# An antibody Fv against a DUF3791 domain

Target, a DUF3791 domain-containing protein from the FCB group: MTDASKQILKSAKCARVIACISDMFHVSLQEATDIYYESETADLIDDGVADLHCRSDKYLATEIWAEYTEKTRSEN

Starting Fv, heavy (HC) and light (LC) variable domains: VH: QVQLVQSGAEVKKPGSSVKVSCKASGGSSDVLHISWVRQAPGQGLEWMGSIITIIGEINYAQKFQGRVTITADESTSTAYMELSSLRSEDTAVYYCARMNLLTGKHWGQGTLVTVSS VL: DIQMTQSPSSVSASVGDRVTITCRASQGINILLNWYQQKPGKAPKLLIYAASKLQSGVPSRFSGSGSGTDFTLTISSLQPEDFATYYCQQSSGLITFGQGTKVEIK

The two are predicted to dock like this:
Amino acid sequence: MTDASKQILKSAKCARVIACISDMFHVSLQEATDIYYESETADLIDDGVADLHCRSDKYLATEIWAEYTEKTRSEN
Amino acid sequence: QVQLVQSGAEVKKPGSSVKVSCKASGGSSDVLHISWVRQAPGQGLEWMGSIITIIGEINYAQKFQGRVTITADESTSTAYMELSSLRSEDTAVYYCARMNLLTGKHWGQGTLVTVSS
Amino acid sequence: DIQMTQSPSSVSASVGDRVTITCRASQGINILLNWYQQKPGKAPKLLIYAASKLQSGVPSRFSGSGSGTDFTLTISSLQPEDFATYYCQQSSGLITFGQGTKVEIK
Repeated sequence: MTDASKQILKSAKCARVIACISDMFHVSLQEATDIYYESETADLIDDGVADLHCRSDKYLATEIWAEYTEKTRSEN
Repeated sequence: QVQLVQSGAEVKKPGSSVKVSCKASGGSSDVLHISWVRQAPGQGLEWMGSIITIIGEINYAQKFQGRVTITADESTSTAYMELSSLRSEDTAVYYCARMNLLTGKHWGQGTLVTVSS
Repeated sequence: DIQMTQSPSSVSASVGDRVTITCRASQGINILLNWYQQKPGKAPKLLIYAASKLQSGVPSRFSGSGSGTDFTLTISSLQPEDFATYYCQQSSGLITFGQGTKVEIK
């Protein structure tokens, strides 16, 4: 698979996961985009760690949301 | 503050079942992804299974397949673990925890289940 | 299932000692490896996630390293509050823990 084709597949996956965050957790697409790109999980997906890019869009959205809510709960 | 508060200690007879609850103080988002982990006296940590409520994904460790049932009620922000056909070796402290790919910092206080005749 | 093997099972050490605990996975887990500390009667406490990242509020004397199958937790200078049992845990597949390493006062 060419580097350009890999980048297209990664971009499509990212867009679908962002859409899932927006739909599942009732936030705007802009908010979901910000949550996605601020997550450590998104970096792992992009780097291909443990074949995370092969996990379902909904599963990954749930992981990213869990990370986000943990960060926004100021007391731990 | 995320808090997971579990139901109280139980004493059970062999062959019976136990159901342990785990209530999240921060609301339903805190029970989206709950794992159950047990620890027998003097022994290590043993993962039993997990539930991701919003996508309906439930996973069980092979050792407990057929004996454990994990559920959640989002309206009450509570997860449950039921273990059936109890034996003496099931005596343990049972923990619930938010254990994701990168998170694992919120644990319940543990529930001691003692199985004796 | 991915098997996690810790060594040693226990270590006797003095305050100020450098303590090294290893964890080996039965198959590659990349960096999806966490380390926990547990004191008697308490729930486990997360120290390290993603093999090497220090959890907020954890002292910098704790560090983690490794990727793939071989991982190490290091306590650079042991303190009295560090006497506890330590567990590794992988999240690449269904969650599994190592058997634990007890760090005791010599």

The site is largely helical, with hydrophobic side chains (Met24, Phe25, Leu44, Leu52, Tyr59) alongside glutamates (Glu40, Glu63, Glu70). Initially the HC loops cover most of it, while the LC reaches Glu40 and a loop bearing Val49, Ala50 and Arg55. Binder residues always carry HC or LC here, and the rest are the target's. Numbering is sequential along each chain.

All structures and binding effects are computed, not measured. Each trial edits the incumbent, the best design so far.

## The HC loops on the helical face

Under HC G27H + L101Q, predicted binding is much worse. HC Leu101 rests on Leu52 and makes a backbone hydrogen bond to Glu63. Glutamine keeps the Leu52 contact but hydrogen-bonds to Arg55 and Tyr59 instead, while HC His27 settles against Arg73. Burying an amide may be costly, though either edit could be responsible.

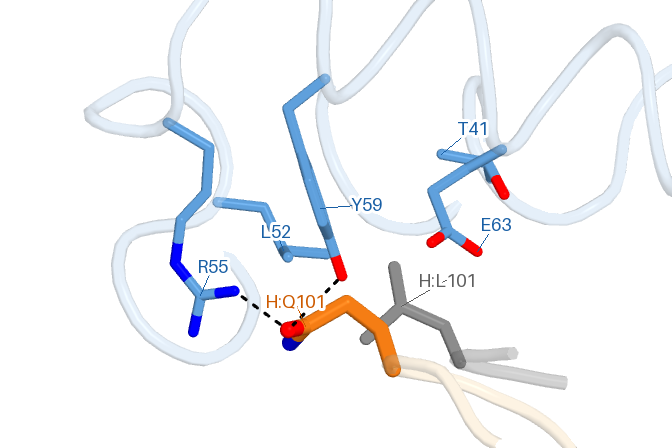
HC L101Q near Leu52, Arg55, Tyr59 and Glu63, with the old side chain gray, the new one orange and target residues blue. These views use one predicted model apiece and draw its polar contacts as dashes; the discussion ignores those that don't recur across predictions.

HC I54T + N100G + L102I is expected to improve binding, and becomes the incumbent. HC Thr54 preserves isoleucine's packing on Met24 and Phe25 and adds a hydrogen bond to Thr62, suiting a hydrophobic patch with a polar edge. HC Gly100, like the asparagine, only grazes the target, and HC Ile102 trades Leu44 for Glu67 while staying on Glu40. This trial alone cannot divide the credit.

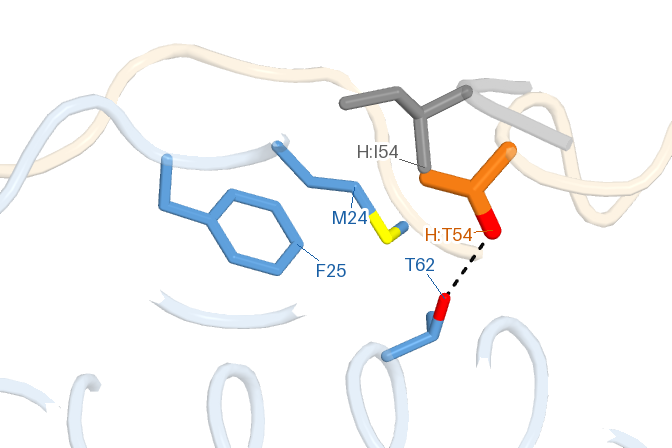
HC I54T beside Met24, Phe25 and Thr62.

HC K105H, placed in the incumbent, leaves modelled binding about where it was and is not kept. The lysine packs and hydrogen-bonds at Glu70, whereas histidine hardly reaches it. LC hydrogen bonds to Glu40 and Arg55 reappear, perhaps compensating.

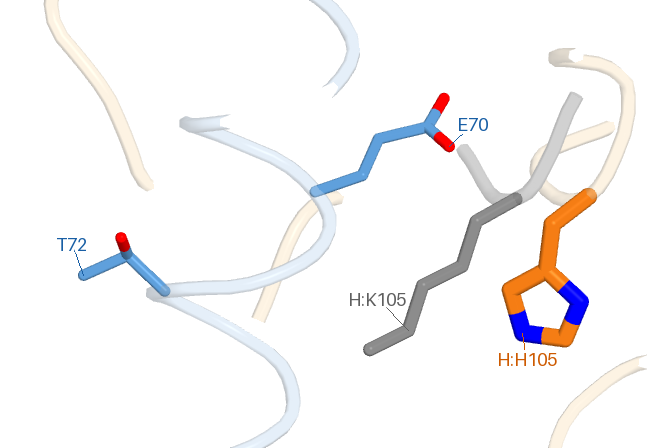
HC K105H with Glu70 and Thr72.

## The LC framework and CDR-H2

LC Y49V is predicted to bind more tightly than the incumbent and replaces it. The framework tyrosine lies against Glu40, while valine makes no lasting contact. Elsewhere, LC Ile31 gains the target's Val49, and LC Ser92 recovers its backbone hydrogen bond to Arg55. Removing the ring may let the LC seat better, but that is an inference.

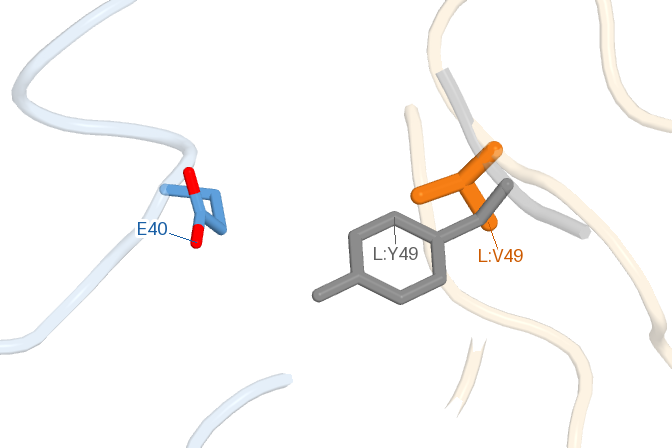
LC Y49V next to Glu40.

With HC T54I in place, the modelled Fv binds less well, so threonine stays. Isoleucine retains Met24 but loses Phe25 and the hydrogen bond to Thr62, and HC Leu32 leaves Trp65 and Ala66. This lone reversion suggests that the small, hydroxyl-bearing side chain contributed to the earlier gain.

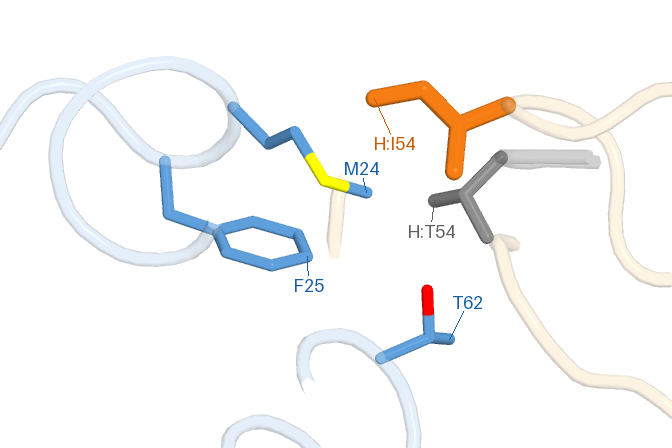
HC T54I against Met24, Phe25 and Thr62.

Our calculations indicate that HC T54I + LC L33A disfavors complex formation. HC Ile54 again holds only Met24. LC position 33 has no stable target contact as leucine or alanine, and shrinking it offers no rescue.

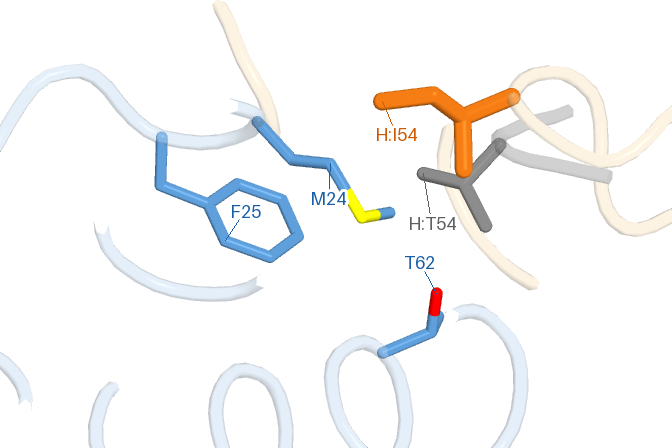
HC T54I, from the paired edit, with Met24, Phe25 and Thr62.

## CDR-H3 and its neighboring loops

Under HC I52L + I102N + LC I31L, computed binding is far worse and the pose shifts. HC Ile102, by now packed against Glu40, Thr41 and Leu44, gives way to an asparagine that merely brushes Arg55 and Tyr59. LC Leu31 loses isoleucine's hold on Leu44 and Val49, although HC Leu52 keeps Tyr59 and adds Thr62. Lost packing around Leu44 is a plausible cause, but no edit is isolated.

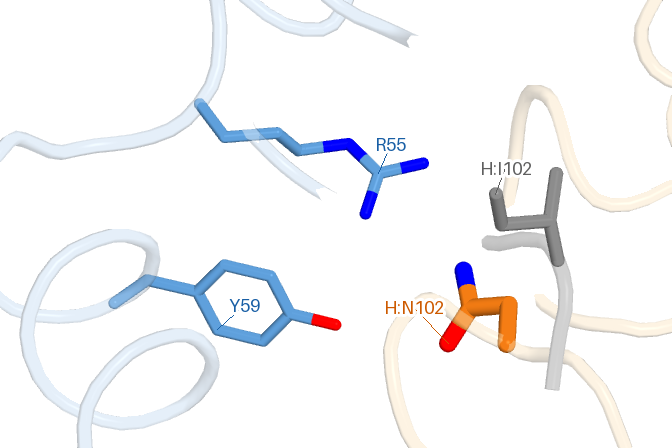
HC I102N near Arg55 and Tyr59, with the old binder laid onto the new pose.

HC G100M + I102E + LC S92V is expected to weaken binding greatly, again with a shifted pose. HC Glu102 abandons the patch around Glu40, which could repel it, and hydrogen-bonds to Tyr59. HC Met100 puts bulk against Ala66 and Glu67, and LC Val92 lacks serine's backbone bond to Arg55. Any of these could contribute.

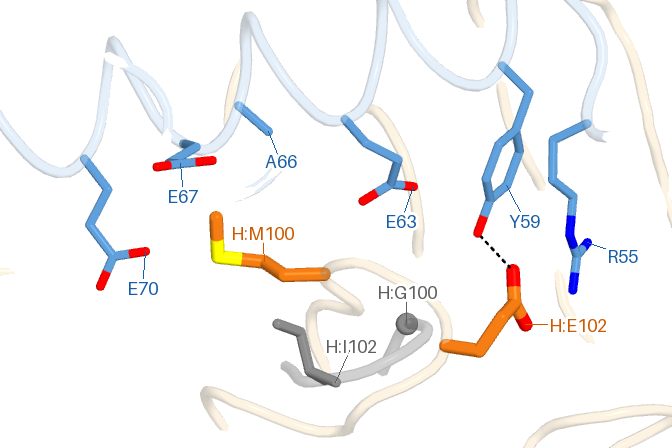
HC I102E and G100M among Arg55, Tyr59, Glu63, Ala66, Glu67 and Glu70, with the old binder laid onto the new pose.

HC V31L + I102L leaves predicted binding essentially unchanged, and the incumbent stands. HC position 31 stays clear of the target either way. HC Leu102 gives up Thr41 but still covers Glu40 and Leu44, so either aliphatic isomer seems acceptable.

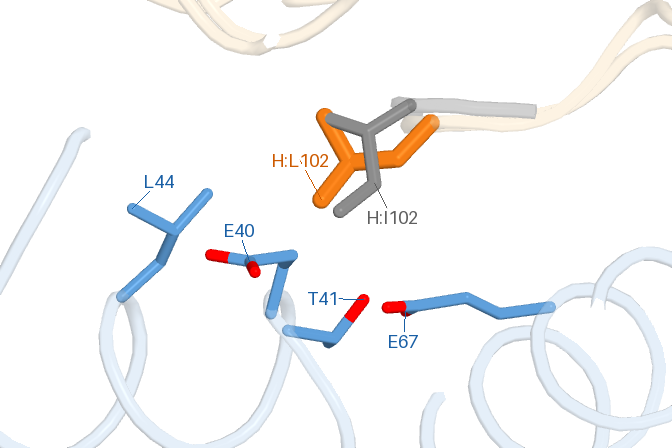
HC I102L with Glu40, Thr41, Leu44 and Glu67.

HC L32Q is probably indistinguishable from the incumbent in modelled binding, and is set aside. Leucine packs against Phe25, Trp65 and Ala66, while glutamine only skims the aromatic pair. That packing looks substantial but apparently contributes little.

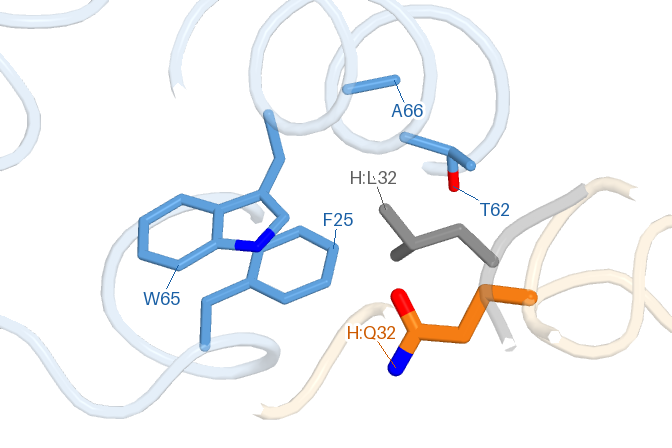
HC L32Q beside Phe25, Thr62, Trp65 and Ala66.

With HC T54V + L101T in place, the Fv is predicted to bind worse. Valine has threonine's shape without the hydroxyl, and HC Val54 loses both Thr62 and Phe25. HC Thr101 adds a side-chain hydrogen bond to Glu63 but gives up leucine's packing on Leu52 and Tyr59. Each position seems to need the chemistry it has lost, though their effects are mixed here.

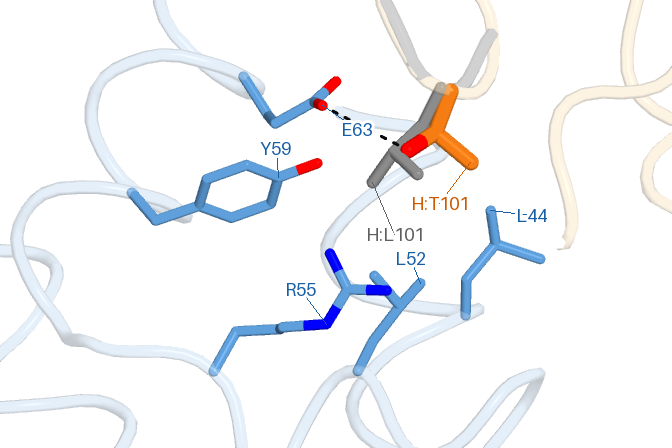
HC L101T amid Leu44, Leu52, Arg55, Tyr59 and Glu63.

Our calculations indicate that HC G100K strongly disfavors the complex. Where glycine scarcely meets Glu63, lysine presses against it without forming a salt bridge, and neighboring HC Leu101 loses Tyr59. The loop probably has little room for a long side chain, even one of complementary charge.

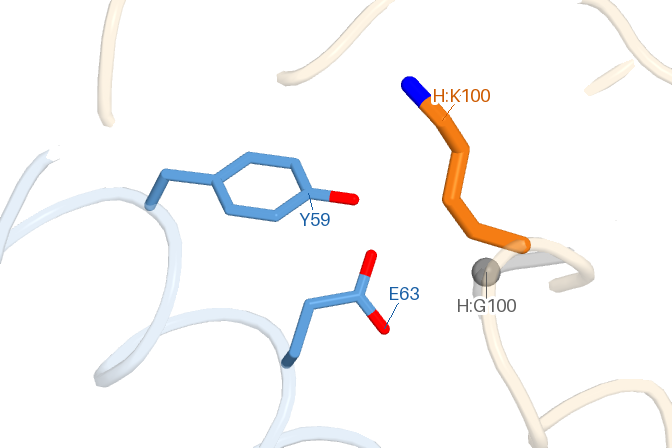
HC G100K near Tyr59 and Glu63.

Under HC G27Q + T54K + I102R, predicted binding falls sharply. HC Gln27 reaches Arg73, and HC Lys54 stays on Met24 and Phe25 but swaps the Thr62 hydrogen bond for one to Met24's backbone. HC Arg102 forms a salt bridge with Glu40 while losing Thr41 and Leu44. The new polar contacts apparently cannot offset what the combination gives up.

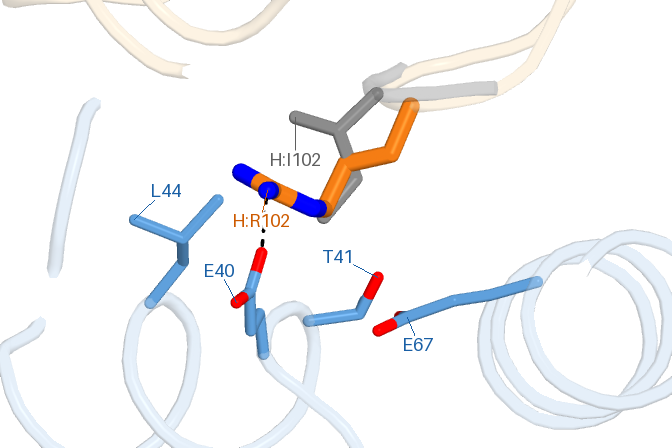
HC I102R with Glu40, Thr41, Leu44 and Glu67.

## The LC loops at Val49 and Ala50

LC N30D + S92R is expected to strengthen binding and is carried forward. LC Asp30 keeps asparagine's contact with Val49, extends to Ala50 and hydrogen-bonds to its backbone, where an exposed amide would suit a carboxylate. LC Arg92 retains the backbone bond to Arg55 and also packs on Ala50. Together they appear to grip the loop more fully.

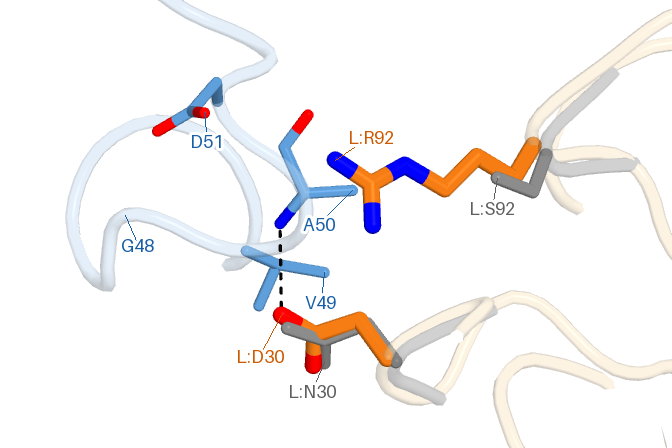
LC N30D and S92R along Gly48, Val49, Ala50 and Asp51.

LC R92K, introduced into this incumbent, has no clear effect on computed binding, so arginine remains. Lysine keeps the Arg55 backbone bond but not the Ala50 packing, which therefore seems dispensable.

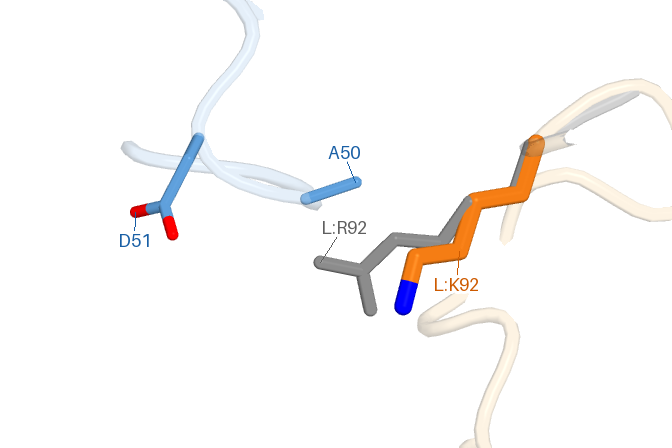
LC R92K next to Ala50 and Asp51.

## CDR-H3 at Glu70

HC G104P is predicted to bind more loosely than the incumbent and is dropped. Glycine's backbone hydrogen-bonds to Glu70, and proline has no amide hydrogen to donate. HC Thr103 and HC Lys105 also stop packing on Glu70, and a new salt bridge to it from HC Arg98 seemingly falls short of compensating.

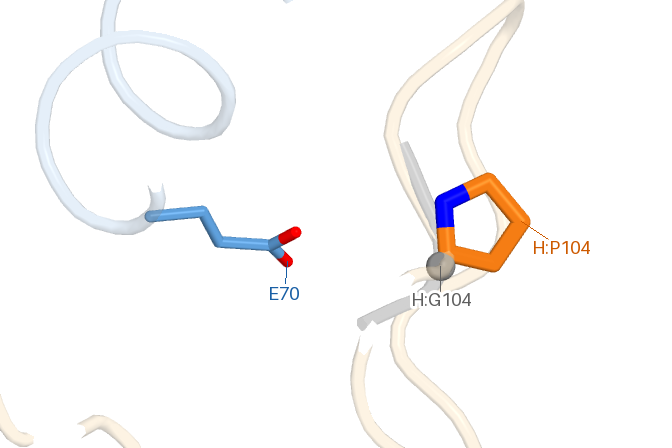
HC G104P beside Glu70.

## What the target wants

The best design carries HC I54T + N100G + L102I and LC N30D + Y49V + S92R. Its interface is confidently modelled, and it is predicted to bind far better than the starting Fv.

Final sequence: VH: QVQLVQSGAEVKKPGSSVKVSCKASGGSSDVLHISWVRQAPGQGLEWMGSIITTIGEINYAQKFQGRVTITADESTSTAYMELSSLRSEDTAVYYCARMGLITGKHWGQGTLVTVSS VL: DIQMTQSPSSVSASVGDRVTITCRASQGIDILLNWYQQKPGKAPKLLIVAASKLQSGVPSRFSGSGSGTDFTLTISSLQPEDFATYYCQQSRGLITFGQGTKVEIK

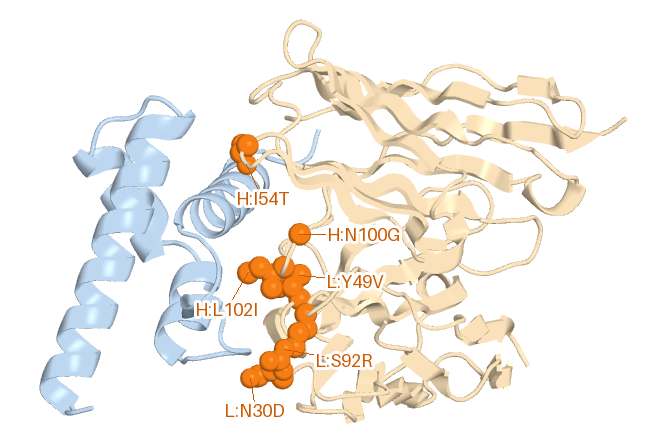
The whole final complex, with the target pale blue, the binder pale orange and side chains that differ from the start as orange spheres.

On the helices, the predictions favor threonine at HC 54, packing on Met24 and Phe25 while hydrogen-bonding to Thr62. In CDR-H3 they favor glycine at HC 100, leucine at HC 101 over Leu52 and Tyr59, isoleucine or leucine at HC 102 against Leu44, and glycine at HC 104, its backbone available to Glu70. On the LC, they favor valine over tyrosine at 49, and aspartate at 30 paired with arginine or lysine at 92 to hold the Val49–Arg55 stretch. HC 32 and HC 105 appear more tolerant.

The predictions argue against long side chains at HC 100, proline at HC 104 and purely aliphatic replacements at HC 54. Polar or charged residues at HC 101 and HC 102 also fare poorly, although they were only tried alongside other edits. Despite the target's glutamates, trading hydrophobic packing for a new hydrogen bond or salt bridge is not favored at these positions.